# Designing a minibinder for a Halomarina DUF7344 protein

The target, a DUF7344 domain-containing protein from Halomarina or possibly one domain of it: MTHTSNAATSTARDPETLPLSVAYDLVRDSSRREVVRLLSAHPGPWTVSSLATELAATEAEADAAAVVDEDPHTRAAVRLYHCHLPRFADADVVTFDAETGTVAPGEFLPSLLPLV

The starting design, a 92-residue minibinder: MRRRRSFSAELRRVLRRLLRPLRYLLAARGGEPPSEKYVRLIYRTLLEEYPDVDISEQTFIESALEAAYRAAASGKPPGRSDADEFVDLLAR

The two are predicted to dock like this:
């Protein structure tokens, strides 16, 4: 058990907070950290394509795409659409509509911002 | 006879998440499949978090495209059974 404020009640779960283990797992990836920063600074409108444009401009994404000889925008878009955004949506950090490719802040986005 | 892979519950959940976006992409493309390069990028993202996953790149590409075709042919959003079928294809 942890000694956080939630751990002081050890048996209760606060449905208004994101579990710390989930939060830490979500922010382990540098691209996911940048998405949190982007959505927090500019809540929208966002699409997979516009987020991918911002990620592709980062040094980390450009370096990673160069290693695999891929276009940085394409690499970022694929990773967002199929992996990052679904993980964020499962945790209510974003809302993600896979049909339209639209992305918006979710209930728990503010919970992640202090960790990035 | 035939042998099948066994995936952890966590890995099965991750794999199930892949089907719906892939199906929507296929539908948006009018049934035209995404390129093998595109599917390979998805696979490499999976390997970053699960480097020991017992799925070859070739198996992943073939199974993902087949599952996307099956899901798109139904004309409905994929359900749980569609996602389970996708995971079963990967386990062969």
């Amino acid at each position: 058990m942890t000694h956080t404020s939630n751990a002081a009640t050890s048996t209760a779960r606060d449905p208004e907070t994101l579990p710390l283990s989930v939060a830490y797992d979500l922010v382990r990836d540098s691209s996911r950290r940048e998405v949190v920063r982007l959505l927090s600074a500019h809540p929208g409108p966002w699409t997979v394509s516009s987020l991918a444009t911002e990620l592709a401009a980062t040094e980390a994404e450009a370096d990673a795409a160069a290693v695999v000889d891929e276009d940085p925008h394409t690499r970022a878009a694929v990773r967002l659409y199929h992996c990052h955004l679904p993980r964020f949506a499962d945790a209510d950090v974003v809302t993600f509509d896979a049909e339209t490719g639209t992305v918006a802040p979710g209930e728990f986005l503010p919970s992640l911002l202090p960790l990035v | 006879m035939r042998r099948r892979r066994s995936f952890s519950a966590e890995l099965r959940r991750v794999l199930r998440r892949l089907l719906r976006p892939l199906r929507y992409l296929l539908a948006a493309r009018g049934g035209e499949p995404p390129s093998e390069k595109y599917v390979r990028l998805i696979y490499r993202t999976l390997l970053e978090e699960y480097p020991d996953v017992d799925i070859s790149e070739q198996t992943f590409i073939e199974s993902a495209l087949e599952a996307a075709y099956r899901a798109a042919a139904s004309g409905k959003p994929p359900g749980r059974s569609d996602a389970d079928e996708f995971v079963d294809l990967l386990a062969r």

The site is mostly helical. At its center lie target V78, Y81, H82 and C83, flanked by the arginines R32, R75, R79 and R87 and the acidic D90 and E99. Binder helix 1 meets target Y81, H82 and D90, while binder helix 2 lies against target V78, H82 and C83 and pairs its glutamates with the arginines.

Every structure and binding change described here is computed, not measured. All swaps are in the binder, and each mutant is built from, and compared with, the best design so far.

## 1. L11A

What happens when L11, in binder helix 1, shrinks to alanine?

Prediction: Computed binding goes down. Neither side chain keeps a steady contact with the target, so the leucine may matter to the binder's own packing. The starting design stays.

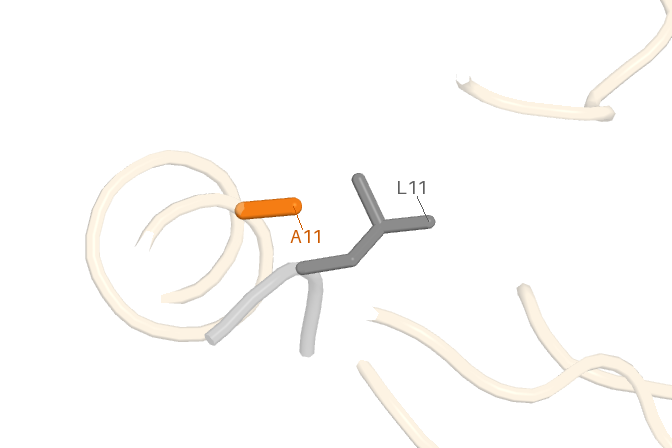
Binder swap L11A has no target residue near enough to draw; close-ups show old side chains in gray, new ones in orange and target residues in blue. In every panel, a dashed line is a polar contact in that particular model; the text counts only contacts that most of the models share.

## 2. E48W and E49Y

How does helix 2 fare with aromatic rings replacing E48 and E49?

Prediction: The mutant is a far poorer predicted binder. In the starting design, E48 forms salt bridges with target R75 and R79, and E49 with target R32 and R87. With tryptophan and tyrosine, no reliable bound arrangement emerges. This basic patch probably needs negative partners, though the two swaps cannot be judged separately.

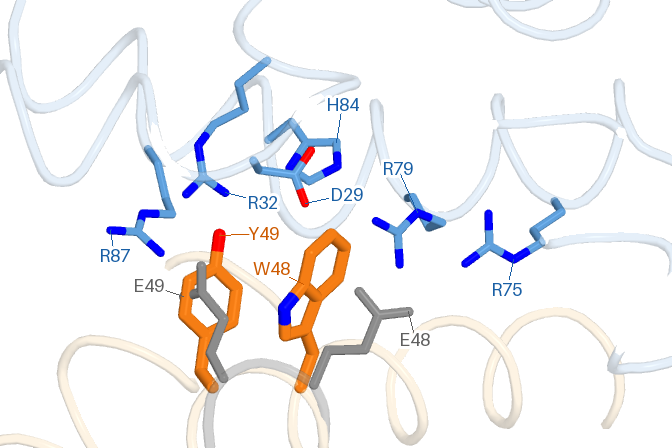
E48W and E49Y, laid onto the earlier design's pose, beside target R32, R75, R79 and R87.

## 3. L18F and D88R

What comes of pairing L18F in helix 1 with D88R in helix 4?

Prediction: The mutant is predicted to bind better. Binder L18 rests against target H82, whereas F18 reaches both H82 and C83 and adds a backbone hydrogen bond with H82. Nearby, binder R20 gains a salt bridge to target D90. Position 88 has no steady target contact before or after. The larger ring may fill the site more fully, but neither swap is tested alone. Both carry forward in the new best design so far.

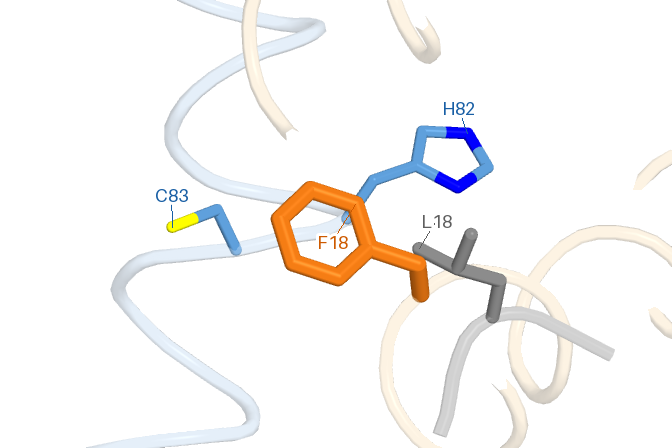
L18F with target H82 and C83.

## 4. P21L

What if leucine replaces the proline within helix 1?

Prediction: Computed binding goes down sharply. Binder P21 nestles against target Y81 and H82 and makes a backbone hydrogen bond with Y81. The leucine mutant cannot be placed on the target with confidence. Proline's compact ring, or the bend it tends to give a helix, may be what suits this spot.

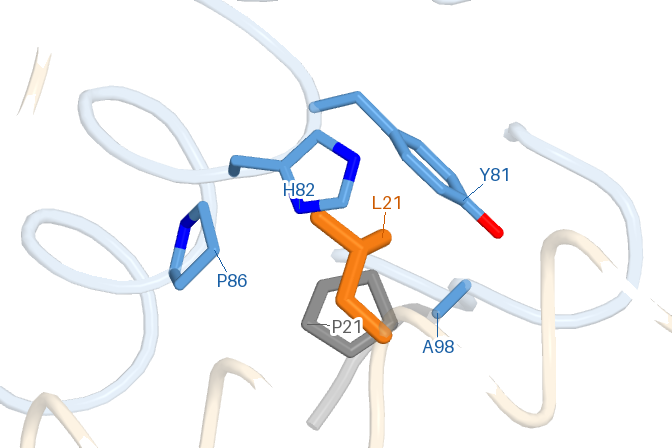
P21L, superimposed on the earlier design's pose, near target Y81, H82, P86 and A98.

## 5. A67V

What does valine do in place of A67 in helix 3?

Prediction: The swap is expected to reduce affinity. Binder position 67 stays clear of the target, and although binder L25 gains contact with target Y81, the interface does not explain the loss. A branched side chain may sit less comfortably in this helix.

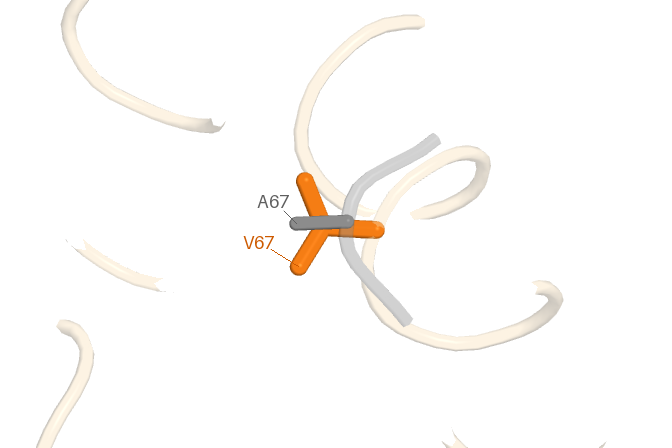
A67V, with no target residue close enough to draw.

## 6. R17A and P21I

How do R17A and P21I act together in helix 1?

Prediction: The mutant underperforms badly in silico. Binder R17 lies against target P86 and R87 and forms a salt bridge with D90, which alanine cannot do. Isoleucine displaces the proline from target Y81 and H82, and the complex has no dependable pose. Since P21L alone has a similar effect, the cost of R17A is unclear.

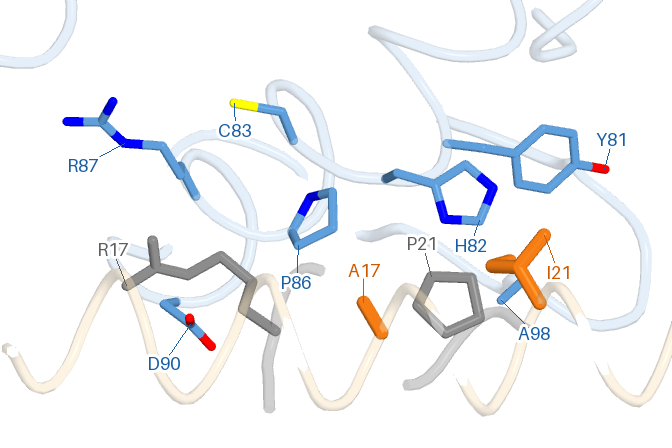
R17A and P21I near target Y81, H82, P86, R87 and D90.

## 7. K76A

What follows from trimming K76, in a binder loop, to alanine?

Prediction: The mutant outperforms the best design so far in silico. Neither residue holds a steady target contact, yet binder L25 now leans on target Y81 and makes a backbone hydrogen bond with it. The effect seems indirect, perhaps a small change in how helix 1 settles. K76A joins L18F and D88R in the best design so far.

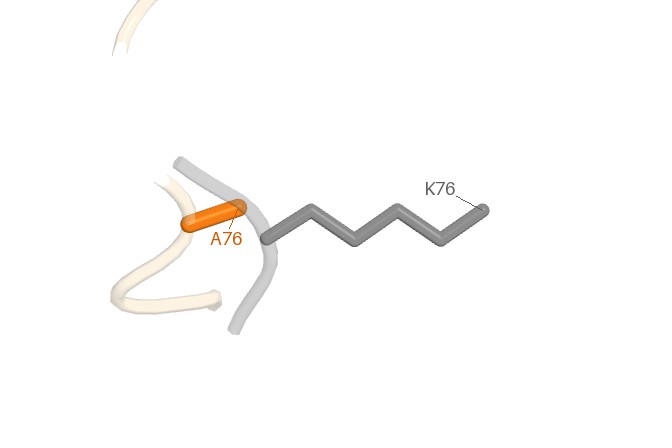
K76A, with no target residue within drawing range.

## 8. A28T and R44N

What is the effect of A28T in helix 1 with R44N in helix 2?

Prediction: This mutant is predicted to bind worse. Binder A28 only grazes target E99, and T28, R44 and N44 have no steady target partners. Elsewhere, binder L22 leaves target H82, and binder L25 loses its hydrogen bond with target Y81. Both new residues favor helices less than the old ones, so either could unsettle the binding face.

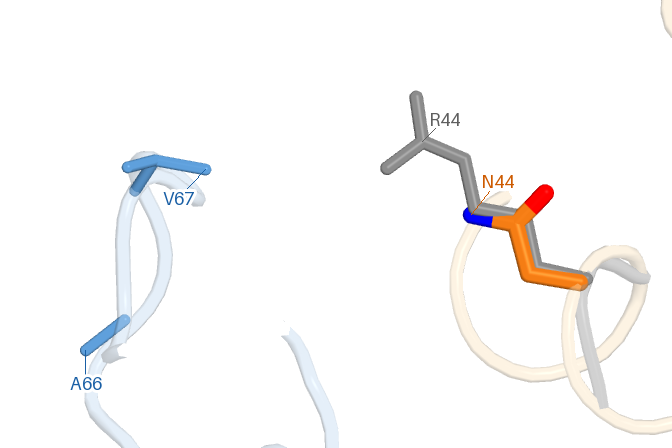
R44N near target A66 and V67.

## 9. Y24R and I42V

What happens with arginine at 24 in helix 1 and valine at 42 in helix 2?

Prediction: Computed binding goes down steeply. Binder R24 keeps the tyrosine's contacts with target A98 and E99 and adds a salt bridge to E99. Binder V42, like the isoleucine, touches target H82, but binder L25 loses its hydrogen bond with target Y81. The new charge pair may not repay the loss of a broad ring and some hydrophobic bulk.

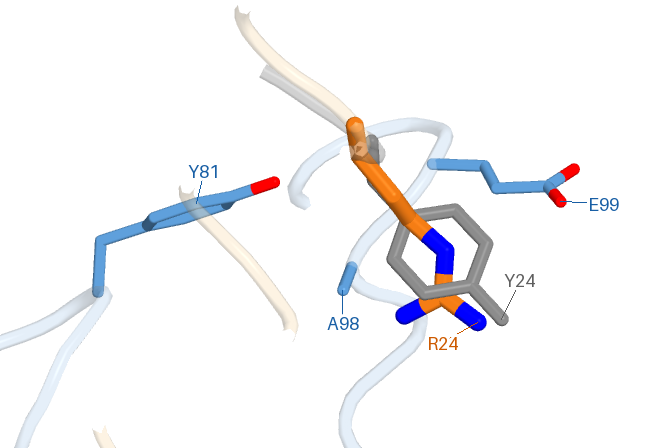
Y24R beside target Y81, A98 and E99.

## 10. T45P and V87I

How does the binder respond to T45P in helix 2 plus V87I in helix 4?

Prediction: It becomes a much poorer predicted binder. Binder T45 sits against target R79 and C83, while P45 keeps only R79. Binder E48 also loses its salt bridge to target R75, and binder position 87 stays off the interface. Proline lacks the backbone NH that helices rely on, which makes it the likelier cause, though this pair cannot establish that.

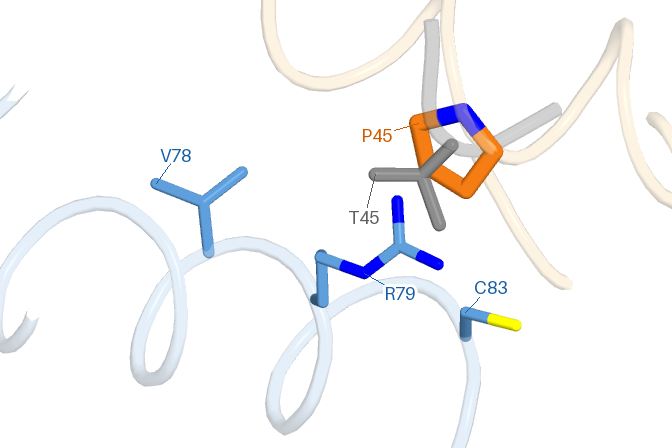
T45P with target V78, R79 and C83.

## 11. P21Q and Y24R

What do the polar swaps P21Q and Y24R bring to helix 1?

Prediction: They are expected to reduce affinity greatly. Binder Q21 hydrogen-bonds to target H82 and to the backbone of Y81, and binder R24 still lies against target A98 and E99, here without a salt bridge. However, binder F18 loses its backbone hydrogen bond with target H82. The new polar bonds apparently cannot replace the fit of the original rings, though the blame cannot be divided.

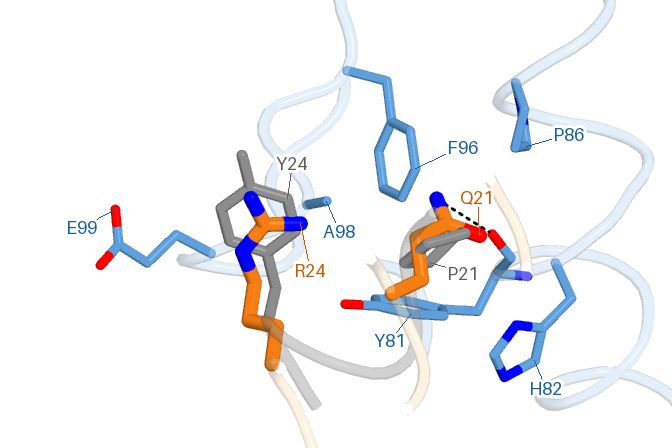
P21Q and Y24R among target Y81, H82, A98 and E99.

## 12. P21A

What about a small residue, alanine, at binder position 21?

Prediction: The mutant is predicted to bind far worse. A21 still touches target Y81 but gives up proline's hydrogen bond with it and the contact with target H82. Binder F18 also loses its hydrogen bond with H82. Since smaller and larger replacements both do poorly, proline's particular shape seems more important than size alone.

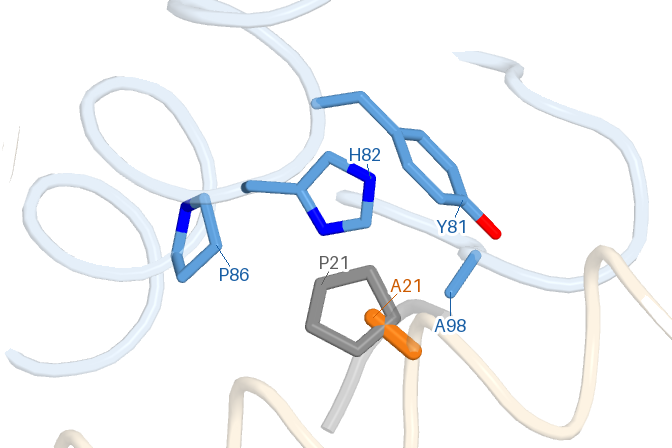
P21A near target Y81, H82, P86 and A98.

## 13. E10R

What does reversing the charge of E10, early in helix 1, do?

Prediction: Computed binding goes down by a wide margin. Position 10 has no steady target contact with either charge, yet binder P21 and L25 both lose their backbone hydrogen bonds with target Y81. Another positive charge in this arginine-rich helix might disturb it, but the contacts reveal no direct cause.

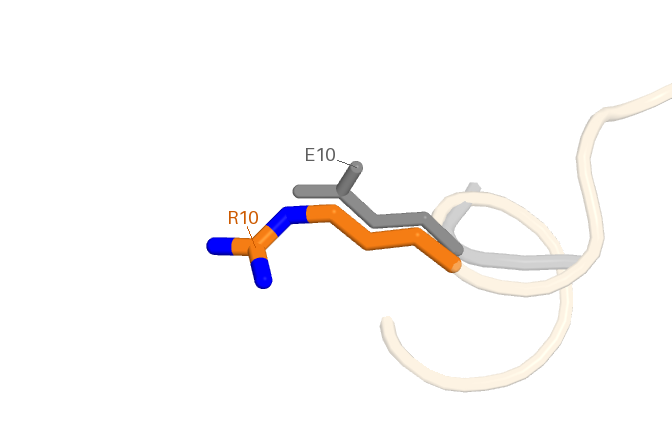
E10R, with the old binder laid onto the new pose and no target residue near enough to draw.

## 14. R44I and Y50F

How do the more hydrophobic R44I, in helix 2, and Y50F, in a loop, fare?

Prediction: The mutant underperforms in silico. Binder I44 just brushes target V68, where the arginine has no steady contact, and F50 loses the tyrosine's faint touch on target R87. These marginal changes do not explain the result.

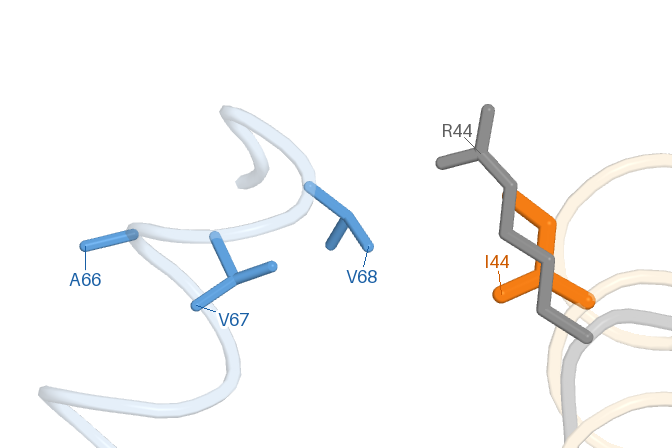
R44I near target A66, V67 and V68.

## 15. I42V

What does I42V do by itself in helix 2?

Prediction: It makes a poorer predicted binder. Valine still meets target H82, but binder P21 and L25 lose their hydrogen bonds with target Y81. Isoleucine's extra carbon may help seat the binder around H82. The drop is milder than in mutant 9, suggesting that Y24R adds a cost there.

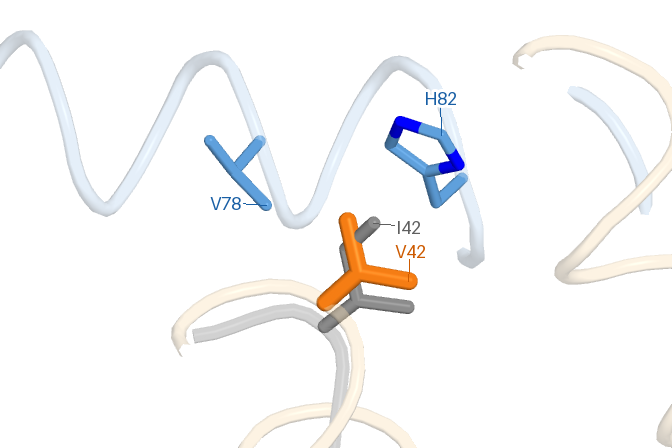
I42V with target V78 and H82.

## 16. T45P

And what does T45P do without a second swap?

Prediction: It is expected to reduce affinity severely. Binder P45 retains threonine's contacts with target R79 and C83, yet binder F18 no longer packs against target H82, and binder L25 parts from target Y81. Proline alone is enough for a large loss, plausibly by distorting helix 2 and shifting its neighbor.

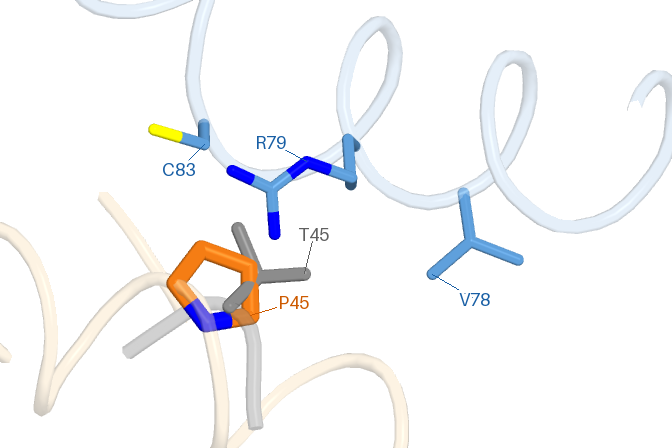
T45P alone, beside target V78, R79 and C83.

## 17. L22Y and L41M

What if two interface leucines change, L22Y in helix 1 and L41M in helix 2?

Prediction: The mutant is predicted to bind worse. Binder L22 sits against target H82, which the bulkier tyrosine only skims. Binder M41 keeps target E70 and V78 but trades R75 for T74, and binder L25 loses hold of target Y81. Leucine may fit better at either position or both.

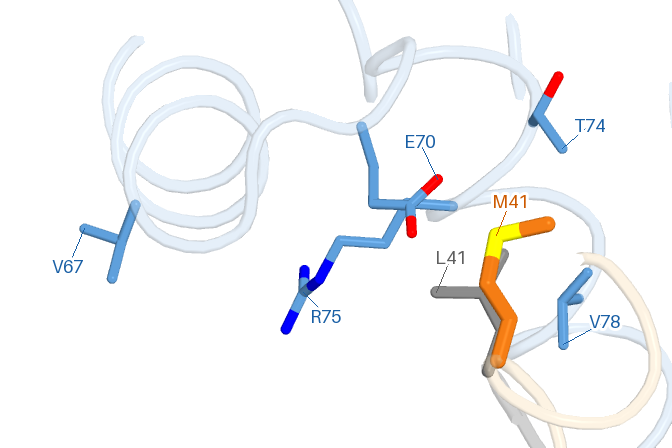
L41M among target E70, T74, R75 and V78.

## 18. T45P and A67V

What results from combining T45P in helix 2 with A67V in helix 3?

Prediction: The pair underperforms heavily in silico. Binder P45 stays against target R79 and C83, and binder V67 remains off the interface. Binder P21 and L25 lose their hydrogen bonds with target Y81, and binder E49 leaves target C83. The proline could account for a loss this large by itself.

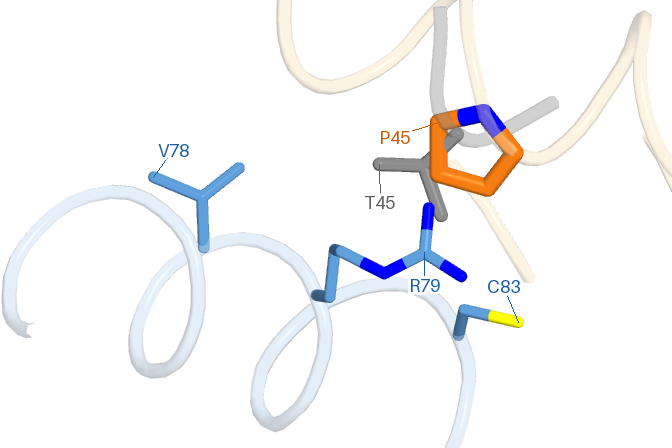
T45P in the mutant with A67V, near target V78, R79 and C83.

## 19. L11A and T45P

How does L11A in helix 1 combine with T45P in helix 2?

Prediction: Computed binding goes down a long way. Binder A11 has no steady target partner, and binder P45 again keeps target R79 and C83, while the hydrogen bonds from binder P21 and L25 to target Y81 disappear. Keeping local contacts seems not to offset a proline in this helix.

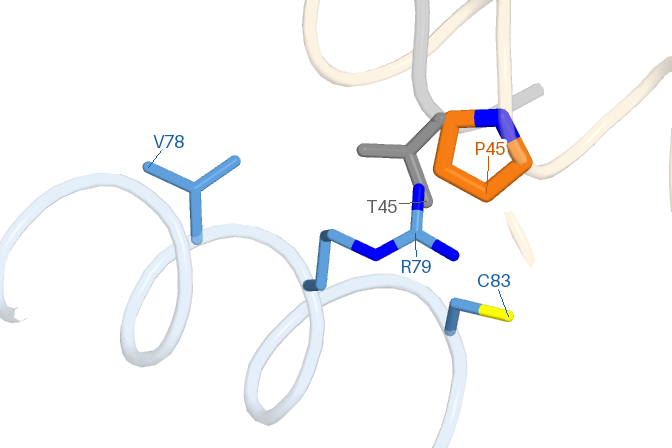
T45P in the mutant with L11A, near target V78, R79 and C83.

## The best design and what the target wants

The overall best is mutant 7, carrying L18F, K76A and D88R. It is predicted to bind far better than the starting design, with a confidently modelled interface.

Its sequence: MRRRRSFSAELRRVLRRFLRPLRYLLAARGGEPPSEKYVRLIYRTLLEEYPDVDISEQTFIESALEAAYRAAASGAPPGRSDADEFVRLLAR

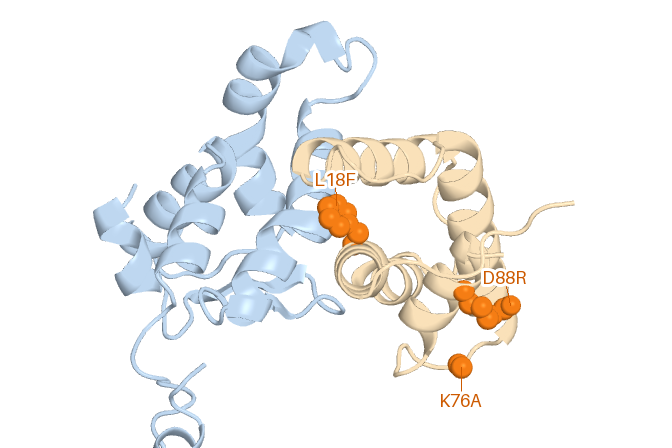
The final complex, with the target in pale blue, the binder in pale orange and side chains that differ from the start as orange spheres.

The predictions favor a close, largely hydrophobic fit around target Y81 and H82. Binder F18, P21, L22, Y38 and I42 surround H82, with Y38 also hydrogen-bonding to it. Binder P21 and L25 hold Y81 through packing and backbone hydrogen bonds, and those bonds often vanish in poorer predicted binders. Position 21 is best left as proline and 42 as isoleucine. At the edges, the favored design sets binder Y24 against target A98 and E99, L41 against target V78, and T45 against target R79 and C83.

Around that core, the predictions favor complementary charges: acidic binder E48 and E49 for target R32, R75, R79 and R87, and basic binder R17 and R20 for target D90.

They argue against replacing P21, putting proline at 45, exchanging both glutamates for aromatics, or trading Y24 for arginine. Away from the interface, they favor keeping binder E10, L11 and A67 and having alanine at 76, so even positions with no steady target contact deserve care.